The target is a TonB C-terminal domain-containing protein from Abyssibacter.

Target sequence: MRRAGLIAVLAAGLAGCATSSEPLAEPVAVAPEPQTVPDVFPPLPVIDTQPLVRIAPLYPRAEARDGQQGCVSTVVLVEADGRVSAVRTVDAKPPETFESSAAKALHKWKFKPAAQRGWQPQTLHYTLSGASDQAPTCRNDWSVAELIERTGLEISE

Starting binder sequence: MKKYYKDLEGIDLEELIENSLVSDEIGIVDDRPNYIVKTKDGKFYLVSPEPDGERFSVLELEPDDISEEDVEEMPSAEAKEELLKLVR

Folding the sequences together gives this model.
Amino acid sequence: MRRAGLIAVLAAGLAGCATSSEPLAEPVAVAPEPQTVPDVFPPLPVIDTQPLVRIAPLYPRAEARDGQQGCVSTVVLVEADGRVSAVRTVDAKPPETFESSAAKALHKWKFKPAAQRGWQPQTLHYTLSGASDQAPTCRNDWSVAELIERTGLEISE
Amino acid sequence: MKKYYKDLEGIDLEELIENSLVSDEIGIVDDRPNYIVKTKDGKFYLVSPEPDGERFSVLELEPDDISEEDVEEMPSAEAKEELLKLVR
């Protein structure tokens, strides 16, 4: 006489092997209100102005501990009243190291009022006592074409 | 003598540092030494002289001005302990 256990084993094996729960449909991308900062600017010139208030950047503490020096080249959007409304990185050495420190400080700077709003190059050098001769340097003499290429901004001449 | 931030009117940088409860030099940006100081009012400031020796910038530190990672790497244990109260 044949064993009844053969049928149960086959059924259990197929069930354990075959059934996968279908994933629930995920039609919903819940956007929990990320307030995106507008990254699109109209065509704006490079302007000639000068800072009146230069809030010091915080030197990042891990980099200071490790002896890491660097520089950041930016353009800042100076409003006609002299406040800074945007900062964009043009170059950074090393990359992804000092930019946040620079941007936080530059947003607090005040410039001499100008006839119109526009971009103003600003470069910051991060050095440590006794080693400044070895610090990276960043340019500040960018052409309009170079600024457009590096930032993607619409910069007028 | 001109100041960048008028909350500290009438105080020069050496006097501010000498009268601070905590004072750490934290690096140099554009030939300006930067300091974090805690004053008797219990507030932290990021301060830096101008090269001319006549002016200095002052920023009262708020939680968004310094990360917890930066606080963990402060050079003195006193500065670290006090700044953790700011960012938390």

The structures and binding effects described here, however plausible, are computed and have not been measured.

Do R32H and S48Q raise, lower or preserve binding to the target? They are predicted to lower it sharply. In the starting design, the binder's Arg32 lies against the target's Arg54 and hydrogen-bonds to its backbone despite their like charges, while the binder's Ser48 just grazes the target's Ala56. The mutant cannot be placed reliably on the target. Histidine may lack arginine's reach, or glutamine may crowd the site.

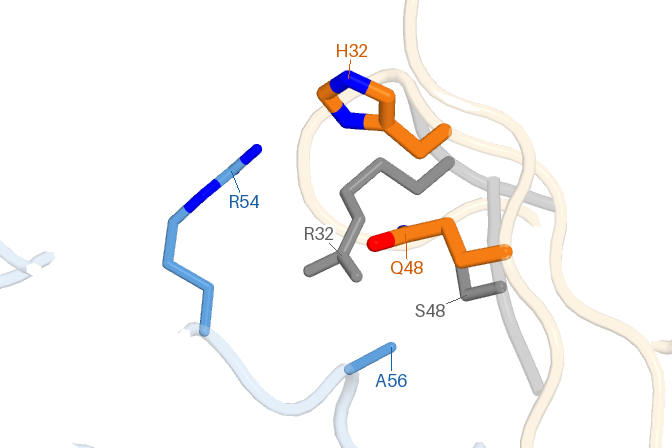
R32H and S48Q near the target's Arg54 and Ala56, with old side chains in gray, new ones in orange and target residues in blue. Each close-up shows one of several predicted models, with close polar atoms joined by dashes; the discussion ignores those that don't recur across predictions.

Are I26Y and S57I likely to strengthen binding? No, they probably weaken it. The binder's Ile26 has no steady contact, whereas tyrosine reaches the target's Leu58 and Arg61. At binder position 57, isoleucine rests against the target's Val53, Arg54 and Ile55 but gives up serine's hydrogen bonds to the backbone of Arg54 and Ala56. The added surface may not repay those bonds.

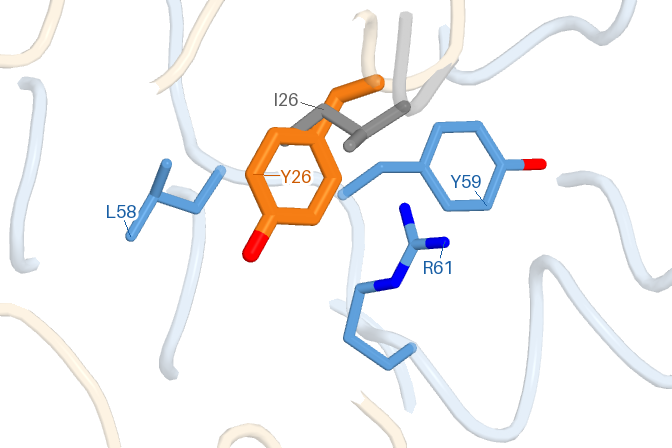
I26Y beside the target's Leu58, Tyr59 and Arg61.

If we make V29M and N34L, do we lose affinity? No, predicted affinity is about the same, though the binder shifts. Its Met29 loses valine's contact with the target's Pro57 and Tyr126, and its Leu34 trades a hydrogen bond to the Pro57 backbone for contact with Ala56 and Leu58. The binder's Leu46 and Ser48 also find new partners, so gains may offset losses.

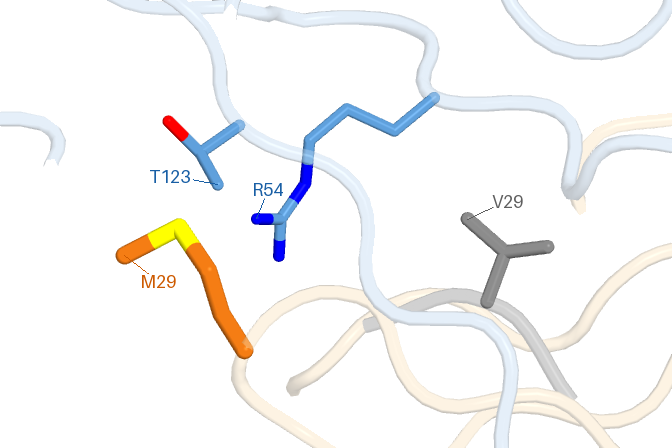
V29M with the target's Arg54 and Thr123, the old binder overlaid on the new pose.

How does a mutant with Y4D and R32D compare with the running best? It probably underperforms. Binder position 4 has no steady contact either way. Asp32 replaces a like-charge pairing with a salt bridge to the target's Arg54, but arginine's backbone hydrogen bond and packing disappear, as does the bridge from the binder's Glu50 to Arg54. The swap seems to move a salt bridge without adding one.

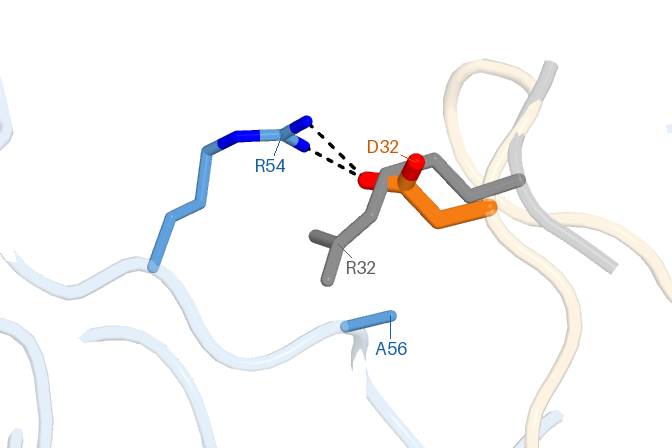
R32D next to the target's Arg54 and Ala56.

What happens to binding if we go with D30F and S48Y? It gets much weaker in the prediction. The binder's Asp30 sits against the target's Leu124 and hydrogen-bonds to the His125 backbone, and the binder's Ser48 only brushes Ala56. With rings at both positions, no dependable binding arrangement emerges. Either could be too bulky, and this is the second large loss to include a bigger residue at 48.

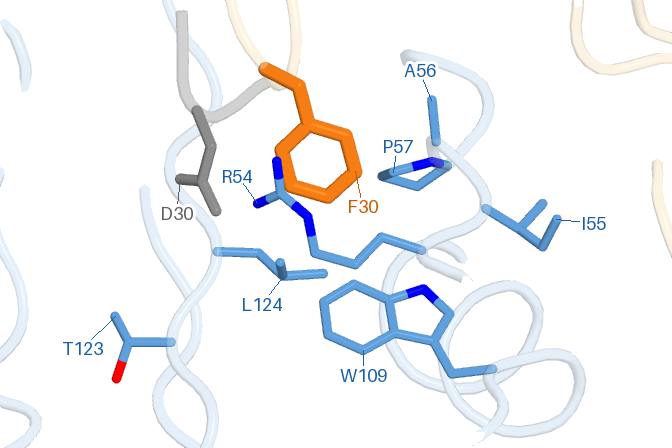
D30F among the target's Arg54 to Pro57, Trp109, Thr123 and Leu124.

Do L59G and D65Y raise, lower or preserve binding? They are predicted to raise it greatly, and both are carried forward into a new running best. Gly59 gives up leucine's contact with the target's Ile55 and Lys108. Tyr65 gives up aspartate's salt bridge to Lys108, but lies against the target's Leu58 and Lys104 and hydrogen-bonds to the latter. Elsewhere a few contacts go, while the binder's Glu25 gains a hydrogen bond to the target's Ser129 and its Asp70 a salt bridge to Arg61. A ring covering Leu58 may be worth more than an exposed charge pair, though removing the leucine could also help the binder settle.

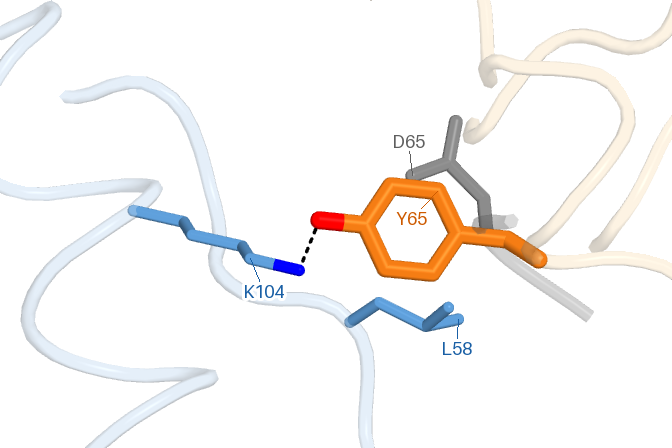
D65Y with the target's Leu58 and Lys104, the old binder overlaid on the new pose.

Are M1F and L46V likely to strengthen binding? No, they probably weaken it a great deal. Binder position 1 makes no steady contact before or after. The binder's Leu46 rests on the target's Leu58, but the shorter valine only skims Ile55. The binder shifts, losing contacts with the target's Ser129, Arg61 and Tyr59 and picking up others at Ala56. Leucine may help hold it in register.

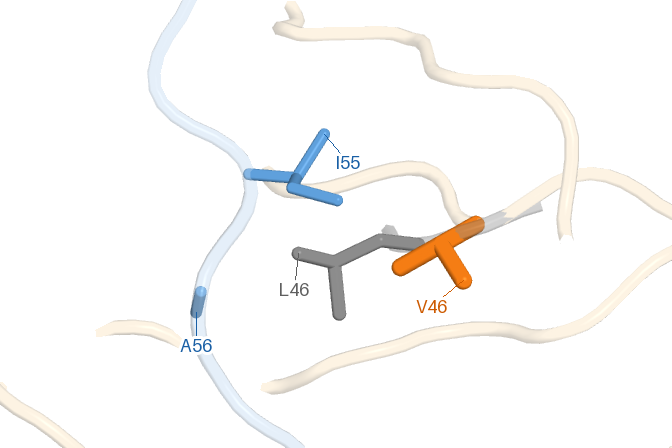
L46V near the target's Ile55 and Ala56, the old binder overlaid on the new pose.

If we make D30A and E69D, do we lose affinity? Yes, predicted affinity falls. The binder's Ala30 keeps the main-chain pairing with the target's His125, but loses aspartate's side-chain hydrogen bond and its contact with Leu124. The binder's Asp69 no longer makes glutamate's salt bridge to the target's Arg65. Both side chains appear too short for their former partners, and either could account for the drop.

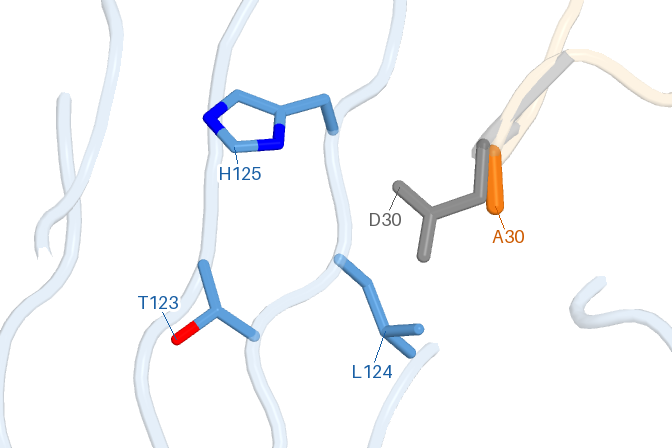
D30A beside the target's Thr123, Leu124 and His125.

How does a mutant with E25D and D30Y compare with the running best? It probably underperforms by a wide margin. The swaps shorten the binder side chain that hydrogen-bonds to the target's Ser129 and put a ring where Asp30 meets Leu124 and His125. The resulting complex is too uncertain to read contacts from. As with D30F, a ring may obstruct the pairing of binder and target strands, though neither ring is tested alone.

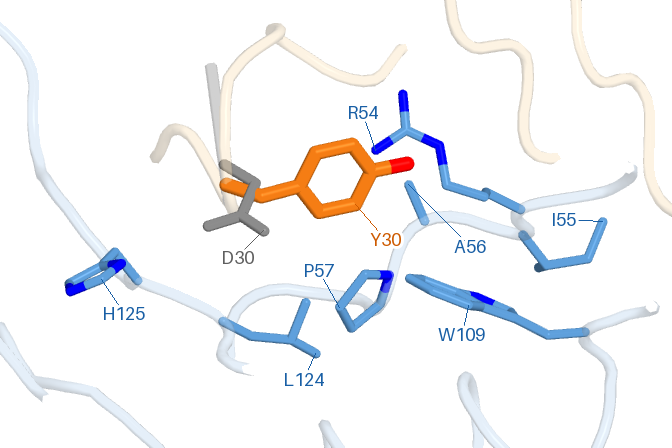
D30Y among the target's Arg54 to Pro57, Trp109, Leu124 and His125.

What happens to binding if we go with Y4W and G27D? It is predicted to get far weaker, and the binder sits differently. Binder position 4 still has no steady contact. The binder's Gly27 lies just within reach of the target's Tyr59, Thr127 and Leu128, while aspartate holds on to nothing. There may be no room for a charged side chain there, although an effect of the tryptophan cannot be excluded.

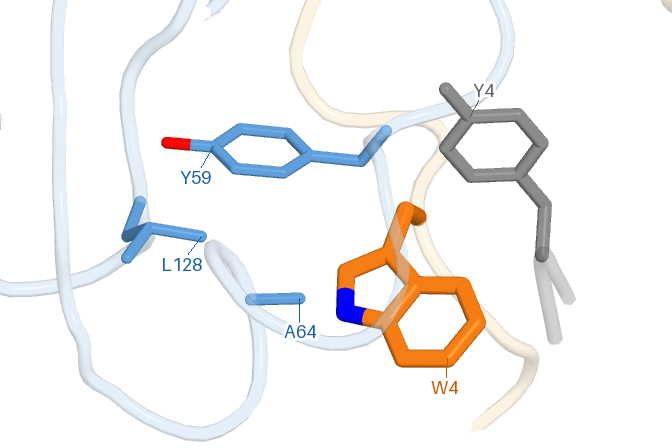
Y4W with the target's Tyr59, Ala64 and Leu128, the old binder overlaid on the new pose.

Do I28L and L46V raise, lower or preserve binding? They are predicted to lower it steeply. The binder's Leu28 keeps the main-chain hydrogen bond to the target's Thr127, and its Val46 still touches Leu58 this time. Only small changes occur elsewhere, so the contacts do not explain the loss. Still, L46V has now appeared in two much poorer mutants, which casts suspicion on it.

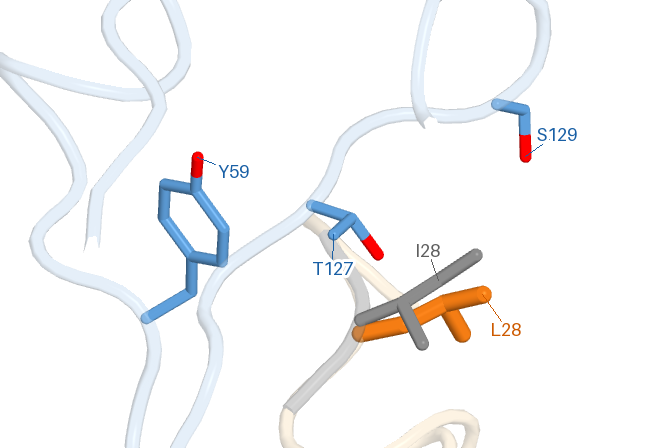
I28L near the target's Tyr59, Thr127 and Ser129.

Are Y4K and D70E likely to strengthen binding? No, they are probably neutral. The binder's Lys4, like the tyrosine, has no steady partner. Its Asp70 forms salt bridges with the target's Arg61 and Arg65, and glutamate keeps the bridge to Arg65 while still leaning on Arg61. Either acid seems to suit this positively charged stretch of target helix.

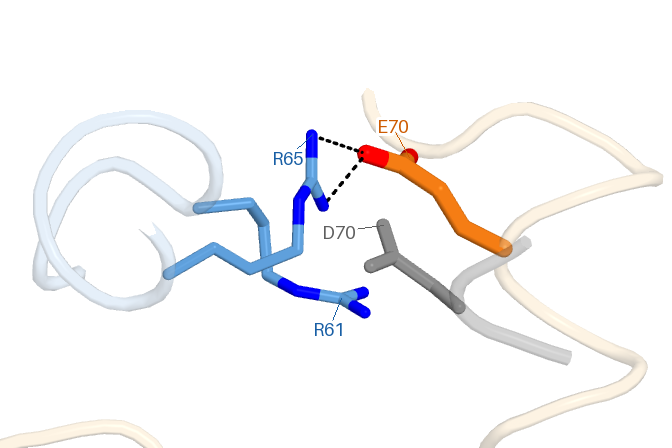
D70E facing the target's Arg61 and Arg65.

If we make I28F and E69Q, do we lose affinity? No, affinity is expected to hold. The binder's Phe28 keeps the main-chain bond to the target's Thr127 and adds contact with Ser129, while the binder's Glu25 loses its hydrogen bond to that serine. Gln69 stays against the target's Arg65, with a hydrogen bond replacing the salt bridge. Set beside E69D, this suggests that length matters more than charge at binder position 69.

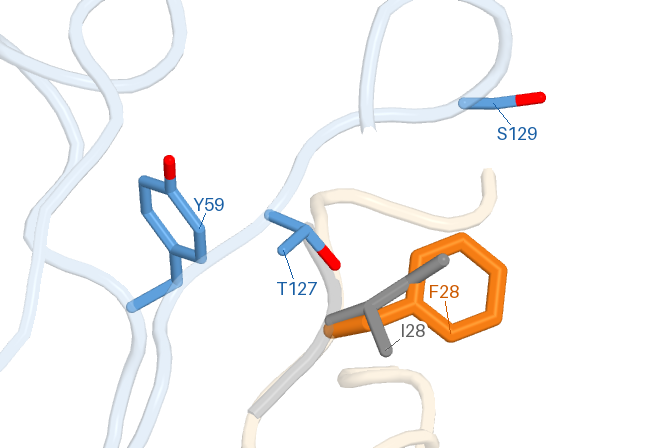
I28F near the target's Tyr59, Thr127 and Ser129.

How does a mutant with I26M and E73P compare with the running best? It probably matches it. In the running best, the binder's Ile26 rests against the target's Arg61, and methionine does likewise. Pro73 loses glutamate's salt bridge to Arg61, and the bridge from the binder's Asp70 to that arginine goes too. These particular charge pairs seem dispensable, perhaps because water competes for them.

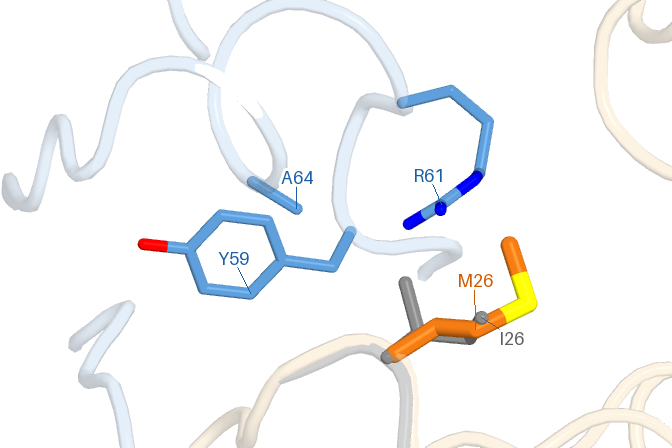
I26M beside the target's Tyr59, Arg61 and Ala64.

What happens to binding if we go with N34Q and G59Q? It improves in the prediction, and both swaps join the running best. The binder's Gln34 keeps asparagine's hydrogen bonds to the backbone of the target's Pro57 and Tyr59. Where glycine has no contact, Gln59 lies along the target's Ile55 and hydrogen-bonds to the Ala56 backbone. The binder's Leu61 now meets Leu58, and its Tyr65 reaches Arg61 and the Tyr59 backbone. Glutamine plausibly suits this target loop by offering both a carbon stem and a hydrogen-bonding tip, though the swaps' shares cannot be separated.

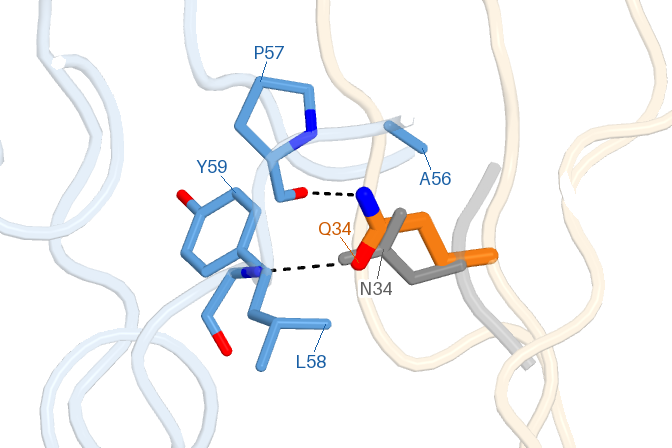
N34Q alongside the target's Ala56, Pro57, Leu58 and Tyr59.

Do E25M and D70H raise, lower or preserve binding? They are predicted to lower it substantially. The binder's Met25 loses the hydrogen bond to the target's Ser129 and only grazes Tyr59. Its His70 still touches the target's Arg61 but forms no salt bridge, and the binder's Ile26 and Ser67 let go of Arg61 and Arg65. Earlier mutants lose the Ser129 bond or the Arg61 bridge at no apparent cost, so the cause may be the removal of both acids or the wider loosening.

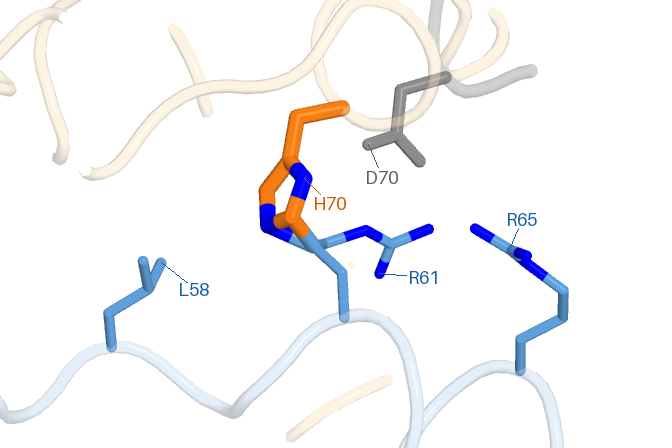
D70H with the target's Leu58, Arg61 and Arg65.

Are I26E and R32Y likely to strengthen binding? No, they probably weaken it severely. The binder's Glu26 leaves the target's Arg61, despite their opposite charges, and only skims Thr127 to Ser129. Its Tyr32 still lies against the target's Arg54 but loses the backbone hydrogen bond and the contact with Ala56. Every mutant that replaces Arg32 does worse, hinting that its reach outweighs its like charge, though each carries a second swap.

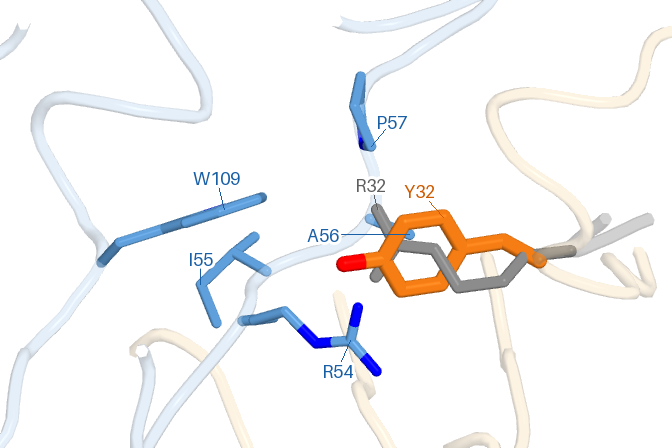
R32Y among the target's Arg54 to Pro57 and Trp109.

If we make Q34F and Y65D, do we lose affinity? Yes, predicted affinity falls a long way. The binder's Phe34 touches the target's Tyr59 but cannot make glutamine's hydrogen bonds to the backbone. Its Asp65 stays by Leu58 and gains a salt bridge to Lys104, yet loses tyrosine's hold on Arg61 and the Tyr59 backbone. Because N34L earlier drops a backbone bond with little net change, the missing tyrosine or the bulk of phenylalanine may matter as well.

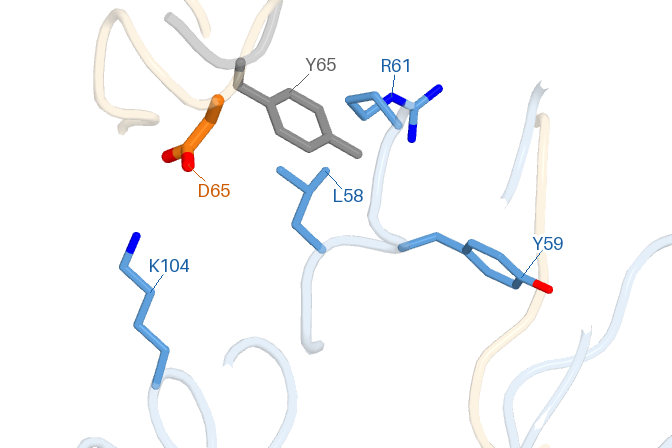
Y65D with the target's Leu58, Tyr59, Arg61 and Lys104.

The best design overall carries N34Q, L59Q and D65Y relative to the start. It is predicted to bind far better than the starting design, with a confidently modelled interface.

Final binder sequence: MKKYYKDLEGIDLEELIENSLVSDEIGIVDDRPQYIVKTKDGKFYLVSPEPDGERFSVQELEPDYISEEDVEEMPSAEAKEELLKLVR

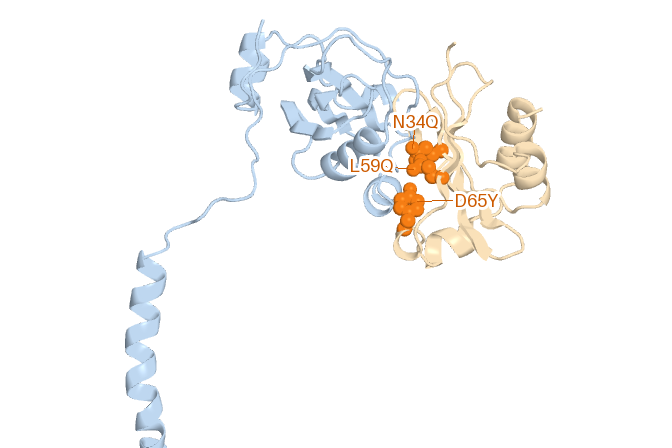
The final complex, with the target in pale blue, the binder in pale orange and the side chains that differ from the start as orange spheres.

So what does this target want from a binder? With the caution that every swap is tested in a pair, the predictions favor a strand whose main chain pairs with the target's His125 and Thr127, through binder positions 30 and 28. Glycine at 27 and aspartate at 30 are best kept, while 28 accepts isoleucine or phenylalanine.

Along the target's Arg54 to Tyr59 loop, they favor side chains that hydrogen-bond to its backbone: the binder's Arg32, Gln34, Ser57, Gln59 and Tyr65. The target's Leu58 is best covered by the binder's Leu46, Leu61 and Tyr65. Near the target's Arg61 and Arg65, the favored binder residues are isoleucine or methionine at 26, glutamate or glutamine at 69 and an acid at 70.

The changes to avoid, as the predictions have it, are rings at binder positions 30 and 34, larger residues at 48, valine at 46, and replacing Glu25 or Arg32. An acid introduced at 26, 32 or 65 also accompanies weaker predicted binding, even when it forms a salt bridge, so matching the target's positive charge appears to be a poor substitute for close packing and bonds to its backbone.